# Minibinder design against a Sphingobacterium cAMP-binding domain

The target was a Sphingobacterium cAMP-binding domain, of the kind found in CRP and the regulatory subunits of cAMP-dependent protein kinases. The site was a largely hydrophobic helical surface, bordered by strands and loops rich in aromatic residues.

Target sequence: MPYFSVMQLIVYLRTNFGLSNEVLQQIDEASTTKVYPKKEIILQPGHYSKNVYFVQEGLVRMFYPKGGKHITHYFFPEMTFAGATDSMFYDKQSIYGIEAVETSTVTRIPLSVIMKLAEDTIAVNQLIQTILVEALMGFSSRLQSLQFETAQERYQNLLTQHPGILLRAPLGDIASYLGISQQTLSVIRAQR

Starting binder, 63 residues: MKKKKKKRKIFKIKLPLIDLEIREITFELSDDSSLKDRIKFLFELFDKLDEIHFELEELREEE

Co-folded model of the target and the binder:
């Protein structure tokens, strides 16, 4: 029986991608799981990151600094993958940071291991392509939301996509994700 | 068998959510594109989305 918190990545990969035990073992051996306290930085902006991060428990955000503030780019709840795509594939520093919004258990997986396995294994090839396509769709949807939706619509969509986010993330992190001030967010919340 | 270097297959993507600042994003992929080339293409799409995001963010701040 897999240990509940340690083995969630492996169960997820087996269930959703049908990876063999041999492939799963190699991913497990290359992976590092760590508990990050609330607000702890997983990736500092301006640093290199060659890793994919799986959020086993908790809530993680990707952010970038702007005007003395950290602007939330995306939220990553349980059973999702995060990564600084600008740094992960290229030999350059990321403009993004990654941090725990609440105490989170996060598994780090080197992209190089995934890419090497994908060369010889169609299921791993499909895994990395699926993760990247889903992430692209999510970022594209957020970009459209910022461009064409009202603040009220963005707020309602956020509550639908991340039930309970108001109990888990600081209002400042949420407001920056929505592209509004914290004061504006407070007004919108009062209107319900 | 394959016609290398004489004809390239142009893979075009319309981002379904961006219409003002998006044109067609065009990448050249041959029929024999490797797994690495296809993954590189996906990462290049992230770069383009980031560019558009920050351009639009600057426009929003000017309002």
């Amino acid at each position: 029986m897999p240990y509940f918190s340690v083995m969630q990545l492996i169960v997820y990969l087996r269930t959703n991608f049908g990876l063999s035990n041999e492939v799963l073992q190699q991913i497990d051996e290359a992976s590092t799981t760590k508990v990050y306290p609330k607000k702890e930085i997983i990736l500092q902006p301006g640093h290199y990151s060659k890793n994919v991060y799986f959020v086993q428990e908790g809530l993680v955000r990707m952010f970038y600094p702007k005007g003395g503030k950290h602007i939330t780019h995306y939220f990553f709840p349980e059973m999702t993958f995060a990564g600084a795509t600008d740094s992960m594939f290229y030999d350059k520093q990321s403009i993004y940071g990654i941090e725990a919004v609440e105490t989170s258990t996060v598994t780090r997986i080197p992209l190089s291991v995934i890419m090497k396995l994908a060369e010889d294994t169609i299921a791993v090839n499909q895994l990395i392509q699926t993760i990247l396509v889903e992430a692209l769709m999510g970022f594209s949807s957020r970009l459209q939301s910022l461009q064409f939706e009202t603040a009220q619509e963005r707020y309602q969509n956020l509550l639908t996509q991340h039930p309970g986010i108001l109990l888990r993330a600081p209002l400042g992190d949420i407001a920056s994700y929505l592209g509004i001030s914290q004061q504006t967010l407070s007004v919108i919340r009062a209107q319900r | 068998m394959k016609k290398k270097k004489k004809k390239r297959k142009i893979f075009k993507i319309k981002l379904p959510l961006i219409d003002l600042e998006i044109r067609e994003i065009t990448f050249e992929l041959s029929d024999d594109s490797s797994l690495k080339d296809r993954i590189k293409f996906l990462f290049e799409l992230f770069d383009k989305l980031d560019e558009i995001h920050f351009e639009l963010e600057e426009l929003r701040e000017e309002e």

All structures and binding effects here came from prediction, and none was measured in a laboratory. At each step, a script made swaps in the best binder so far, called the reference.

## Step 1: Asp50Arg + His53Asn + Phe54Tyr

Predicted binding was weaker with these swaps. On the binder's helix, Asp50 and His53 had hydrogen-bonded to target Tyr96 and Tyr64, respectively, while Phe54 lay against both rings. The variant could not be placed reliably, so the responsible swap remained unknown.

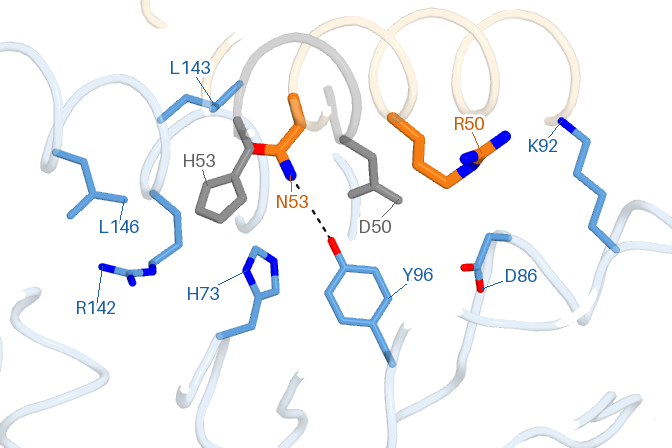
His53Asn and Asp50Arg near target His73, Tyr96 and Leu143, with old side chains gray, new ones orange and target residues blue. Only one of the repeated predictions is pictured each time, with dashes for its possible hydrogen bonds; the text counts only contacts that most of the models share.

## Step 2: Asp50Asn + Phe54Ala

This pair came out behind in the prediction, and its pose was uncertain. Alanine removed the binder ring that had covered target Tyr64, Ile95 and Tyr96, while asparagine removed the charge from Tyr96's hydrogen-bond partner. Either loss could have mattered.

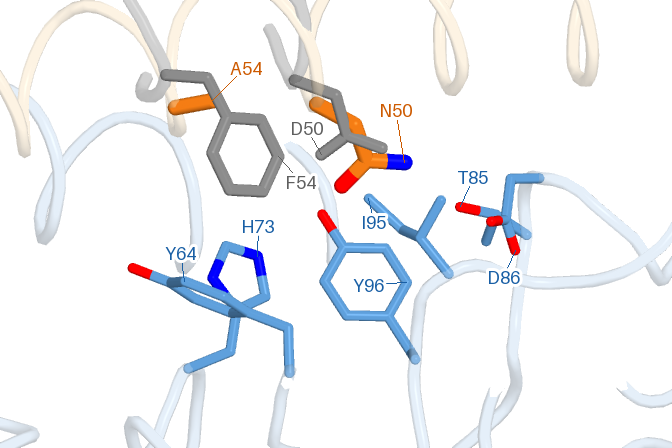
Asp50Asn and Phe54Ala, overlaid on the earlier pose, near target Tyr64, Ile95 and Tyr96.

## Step 3: Glu44Met + Phe54Trp + Arg60Phe

The combination underperformed in silico. Binder Glu44 had only grazed target Tyr90, but Arg60 had hydrogen-bonded to the backbone of target Leu146 and Gly179, which a phenylalanine side chain cannot do. Tryptophan may also have been too bulky for Phe54's place, though no dependable pose was available to check.

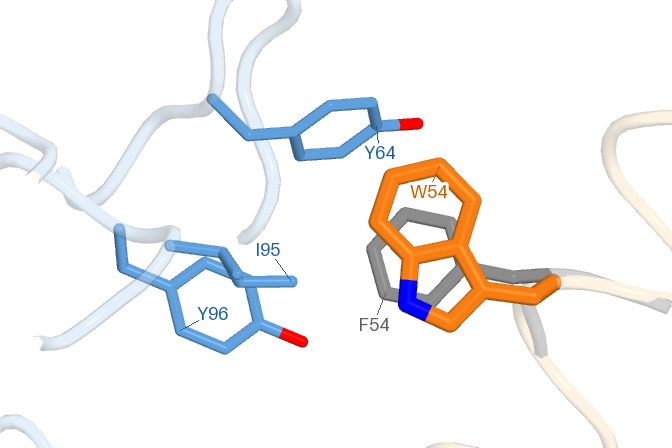
Phe54Trp beside target Tyr64, Ile95 and Tyr96.

## Step 4: His53Tyr

This swap came out ahead in the prediction and became the reference. Binder Tyr53 kept histidine's hydrogen bond to target Tyr64 and its contacts with His73 and Leu143, while adding packing against target Tyr64, Phe139 and Leu146. The larger ring probably filled the pocket better without giving up a polar partner.

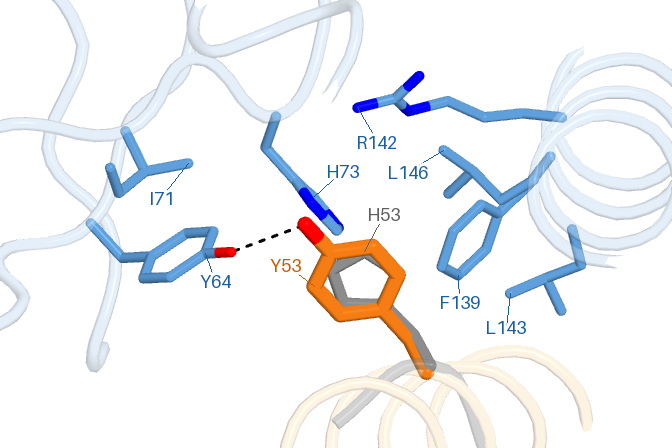
His53Tyr among target Tyr64, His73, Phe139, Leu143 and Leu146.

## Step 5: Leu42Val + Phe46Met

These swaps were computed to be unfavorable. Binder Leu42 had rested on target Leu132, Val133 and Leu136, and Phe46 on target Thr85, Ala135, Leu136 and Phe139. A shorter branch and a flexible chain may have fitted this hydrophobic center less snugly, but the new pose was unreliable.

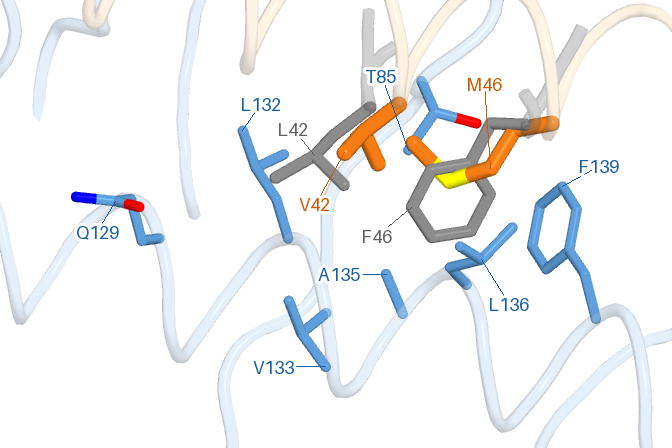
Phe46Met and Leu42Val near target Leu132, Val133, Leu136 and Phe139.

## Step 6: Leu45Phe + Leu49Glu + Leu56Ala

Predicted binding was much weaker, and no convincing pose emerged. The binder's Leu45 had touched target Leu136, Leu49 had met target Phe139 and Leu143, and Leu56 had only brushed target Gln147. Burying glutamate's charge against hydrophobic residues was a plausible cause, though it was not tested alone.

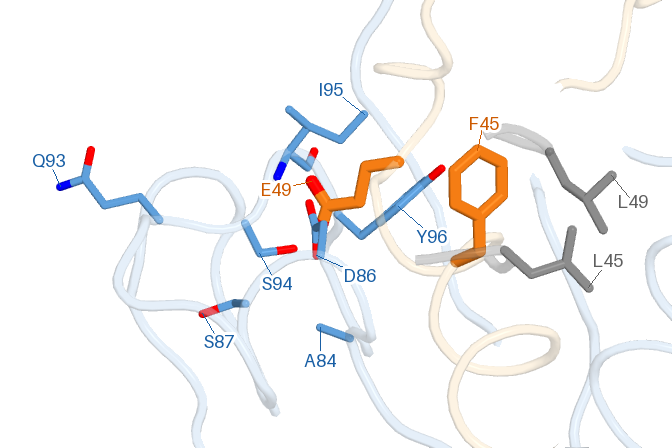
Leu49Glu and Leu45Phe, overlaid on the earlier pose, near target Asp86, Ile95 and Tyr96.

## Step 7: Leu20Lys + Ser34Glu

This pair outperformed the reference by a wide margin in silico and replaced it. Neither position had held a lasting target contact. Lys20, on the binder's second strand, now lay against target Phe148, as lysine's long hydrocarbon stem allows, while Glu34 stayed free in a loop.

Binder Phe11 also gained contact with target Val133 and Met137, and binder Ile13 with target Leu136. Better seating of the strands may have outweighed the backbone hydrogen bonds lost elsewhere, but neither swap could be credited alone.

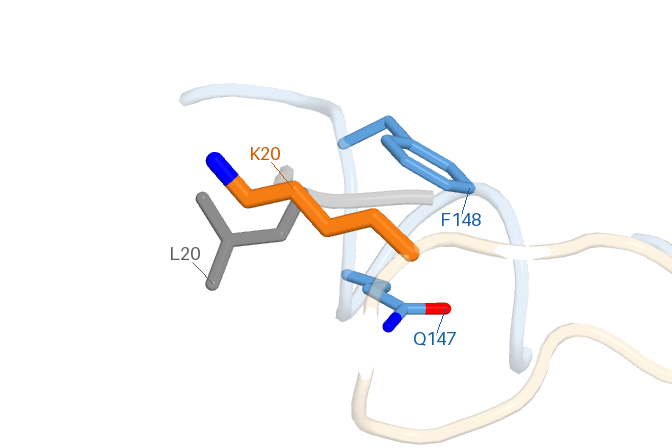
Leu20Lys near target Gln147 and Phe148, with the old binder overlaid on the new pose.

## Step 8: Lys9Leu + Leu29Val + Asp31Asn

These loop swaps came out far behind in the prediction. Binder position 9 remained off the target, while positions 29 and 31 lost their contacts with target Gln129 and Ile122. The first strand also lost packing against target Leu136 and Met137 and a hydrogen bond to target Ser140, suggesting that the loops helped position it.

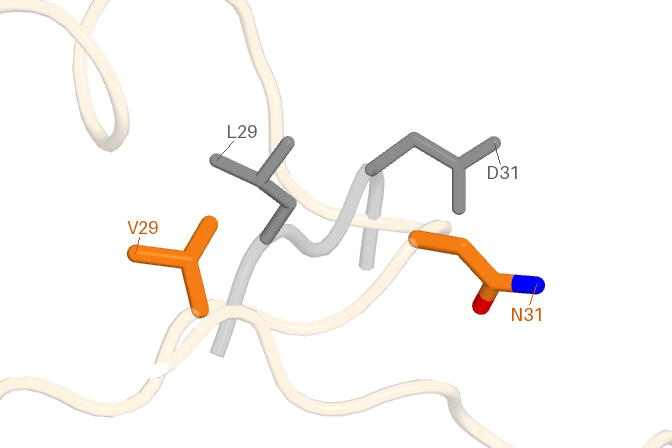
Leu29Val and Asp31Asn, with the old binder overlaid on the new pose and no target residue close enough to draw.

## Step 9: Arg38Phe + Leu42Val

The variant underperformed in silico. Binder Phe38 reached target Leu132 and Val133 but gave up arginine's hydrogen bond to target Gln129. Binder Val42 only skimmed target Leu132 and Leu136, so the added ring apparently did not make up for what was lost.

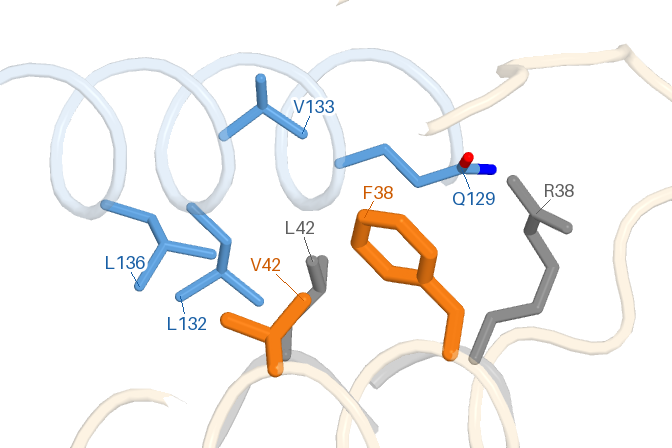
Leu42Val and Arg38Phe beside target Gln129, Leu132, Val133 and Leu136.

## Step 10: Pro16Ser + Phe43Leu + Tyr53Trp

The set was computed to be strongly unfavorable. Binder Trp53 kept tyrosine's contacts and added target Arg142. However, binder Leu43 lost phenylalanine's reach to target Thr85, Met88 and Leu132, and binder Ser16 touched target Phe148 instead of Leu143 and Gln144. Those losses offered a likelier explanation, although tryptophan was not cleared.

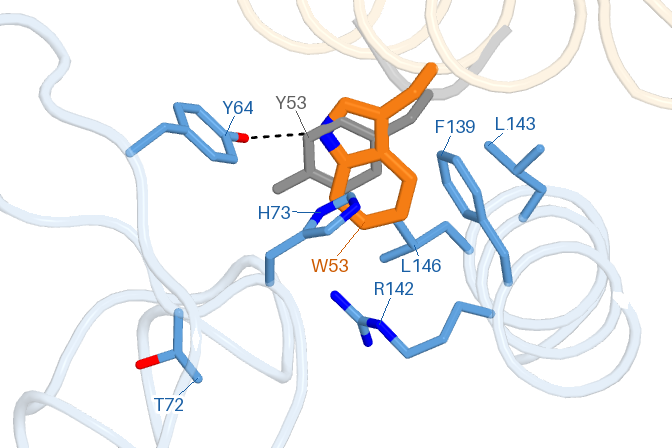
Tyr53Trp among target Tyr64, His73, Phe139 and Arg142.

## Step 11: Leu35Val

Predicted binding was essentially unchanged, and the reference stayed. Val35, on the binder's helix, kept target Ala118 and Asn125 but lost Met115 and Gln129. A new backbone hydrogen bond from binder Asp32 to target Asn125 may have compensated.

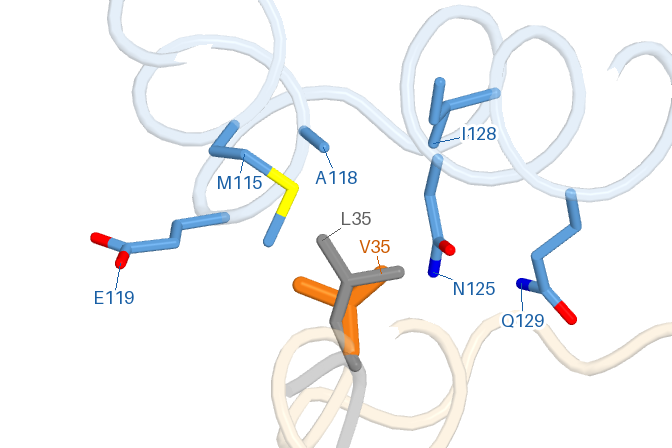
Leu35Val near target Met115, Ala118, Asn125 and Gln129.

## Step 12: Leu17Gln + Asp31Asn + Ile52Val

Predicted binding was stronger, and this variant became the reference. Each position kept its partner: binder Gln17 made the same backbone hydrogen bond to target Gln147, Asn31 touched target Ile122, and Val52 touched target Leu143.

The gains lay along the binder's strands, where Ile13, Pro16 and Ile22 picked up target Val133, Ser140 and Gln144, respectively. The contacts did not reveal which swap helped.

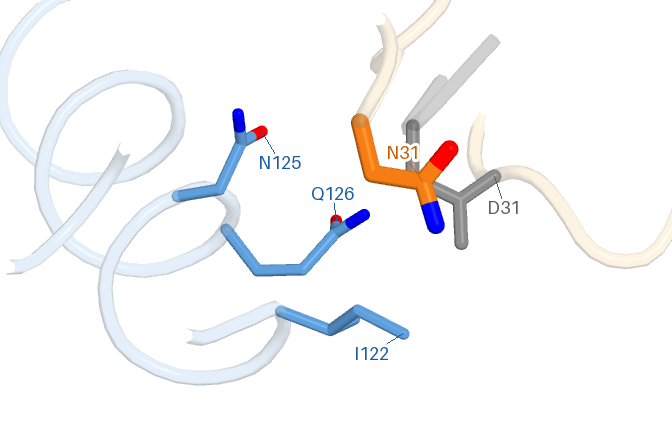
Asp31Asn near target Ile122, Asn125 and Gln126.

## Step 13: Leu29Val + Ser33Asn + Leu35Gly

This variant came out behind in the prediction. Binder Val29 kept target Gln129 and added Gln126, while binder position 33 stayed unengaged. Gly35 lost leucine's hold on target Met115 and Ala118. Since valine had been tolerated there, removing the side chain and loosening the helix may have gone too far.

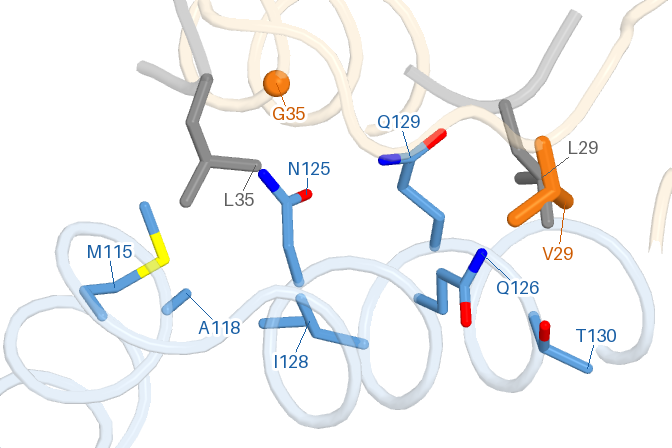
Leu35Gly and Leu29Val near target Met115, Ala118, Gln126 and Gln129.

## Step 14: Phe46Met

On its own, this swap was computed to be unfavorable. Binder Met46 kept target Thr85, Ala135 and Leu136 and even added Phe139, although binder Lys20 lost target Gln147. The contacts did not clearly explain the result, but a rigid ring may have suited this spot better than a flexible chain.

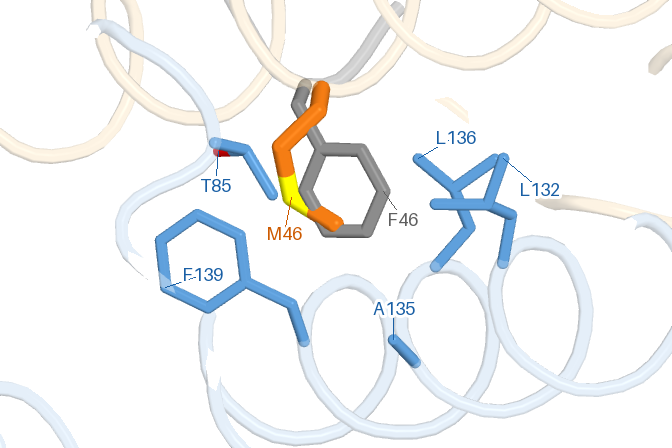
Phe46Met among target Thr85, Ala135, Leu136 and Phe139.

## Step 15: Phe11Tyr + Leu42Val + Arg60Leu

The combination underperformed badly in silico. Binder Tyr11 lost phenylalanine's contacts with target Val133 and Met137, perhaps because its hydroxyl suited that nonpolar patch poorly. Binder Val42 made only glancing contact, and the first strand lost further packing. Binder Leu60 settled against target Leu146, which arginine had by then only grazed.

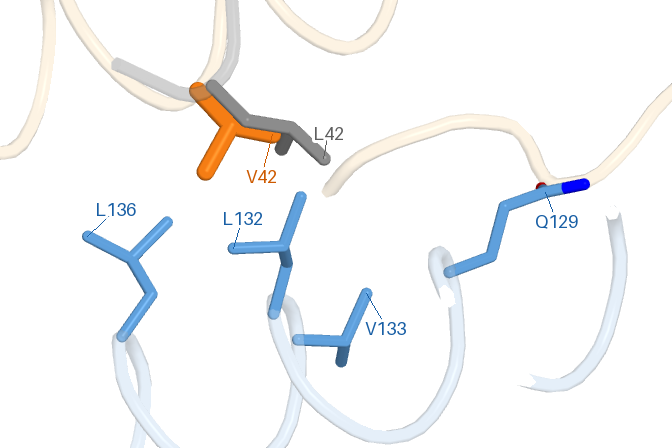
Leu42Val facing target Leu132, Val133 and Leu136.

## Step 16: Lys7Gly + Leu42Val

Predicted binding was weaker with this pair. Binder loop position 7 went from no lasting contact to brushing target Gln126, while Val42 kept target Leu132 but lost Val133. Valine's shorter reach was the likely problem: every variant carrying Leu42Val fell behind, although none tested it alone.

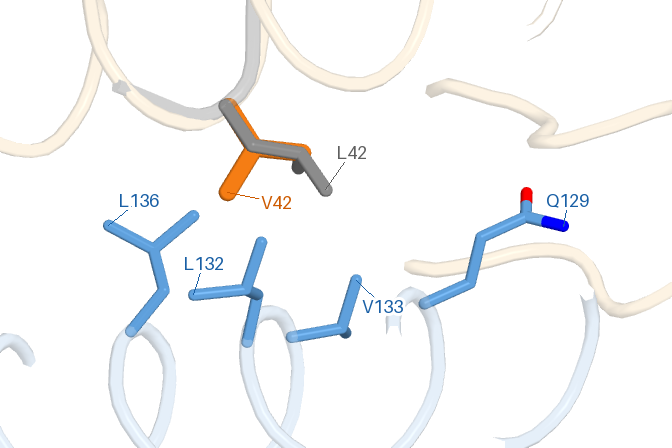
Leu42Val near target Gln129, Leu132 and Val133.

## The final design

The best design was the reference from step 12, carrying Leu17Gln + Leu20Lys + Asp31Asn + Ser34Glu + Ile52Val + His53Tyr. It came out far ahead of the start in the prediction, with a confidently modelled interface.

Final sequence: MKKKKKKRKIFKIKLPQIDKEIREITFELSNDSELKDRIKFLFELFDKLDEVYFELEELREEE

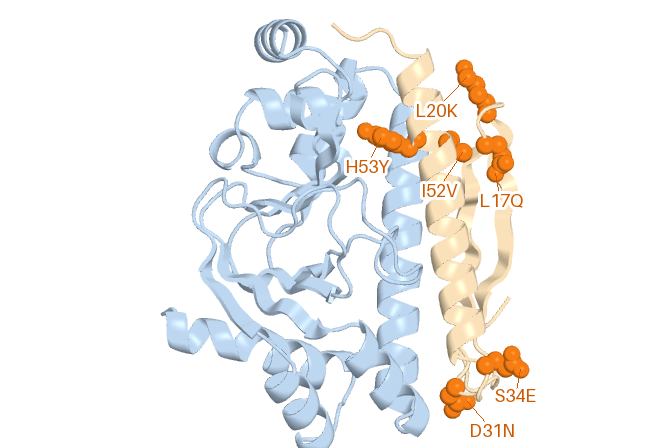
The final complex, with the target pale blue, the binder pale orange and side chains that differ from the start as orange spheres.

## What the target wants from a binder

The predictions favored a binder helix that covered the target's hydrophobic surface with Ile39, Leu42, Phe43, Phe46 and Leu49. Toward the helix's end, they favored tyrosine over histidine at binder position 53, combining broad packing with a hydrogen bond to target Tyr64. Binder Phe54 covered target Tyr64, Ile95 and Tyr96. Binder Asp47, Asp50 and Glu57 supplied hydrogen bonds to target tyrosines, and Glu57 formed a salt bridge with target Lys66.

The better-predicted designs also engaged the binder's strands, with nonpolar Phe11, Ile13 and Pro16 along the target helix and Lys20 against target Phe148. Binder position 35 accepted leucine or valine.

The clearest swap to avoid was Phe46Met, followed by Leu42Val. On evidence from combined swaps only, the predictions also disfavored a smaller residue at binder position 43, a charge at 49, glycine at 35, tyrosine at 11, valine at 29 and the replacements tried for Phe54.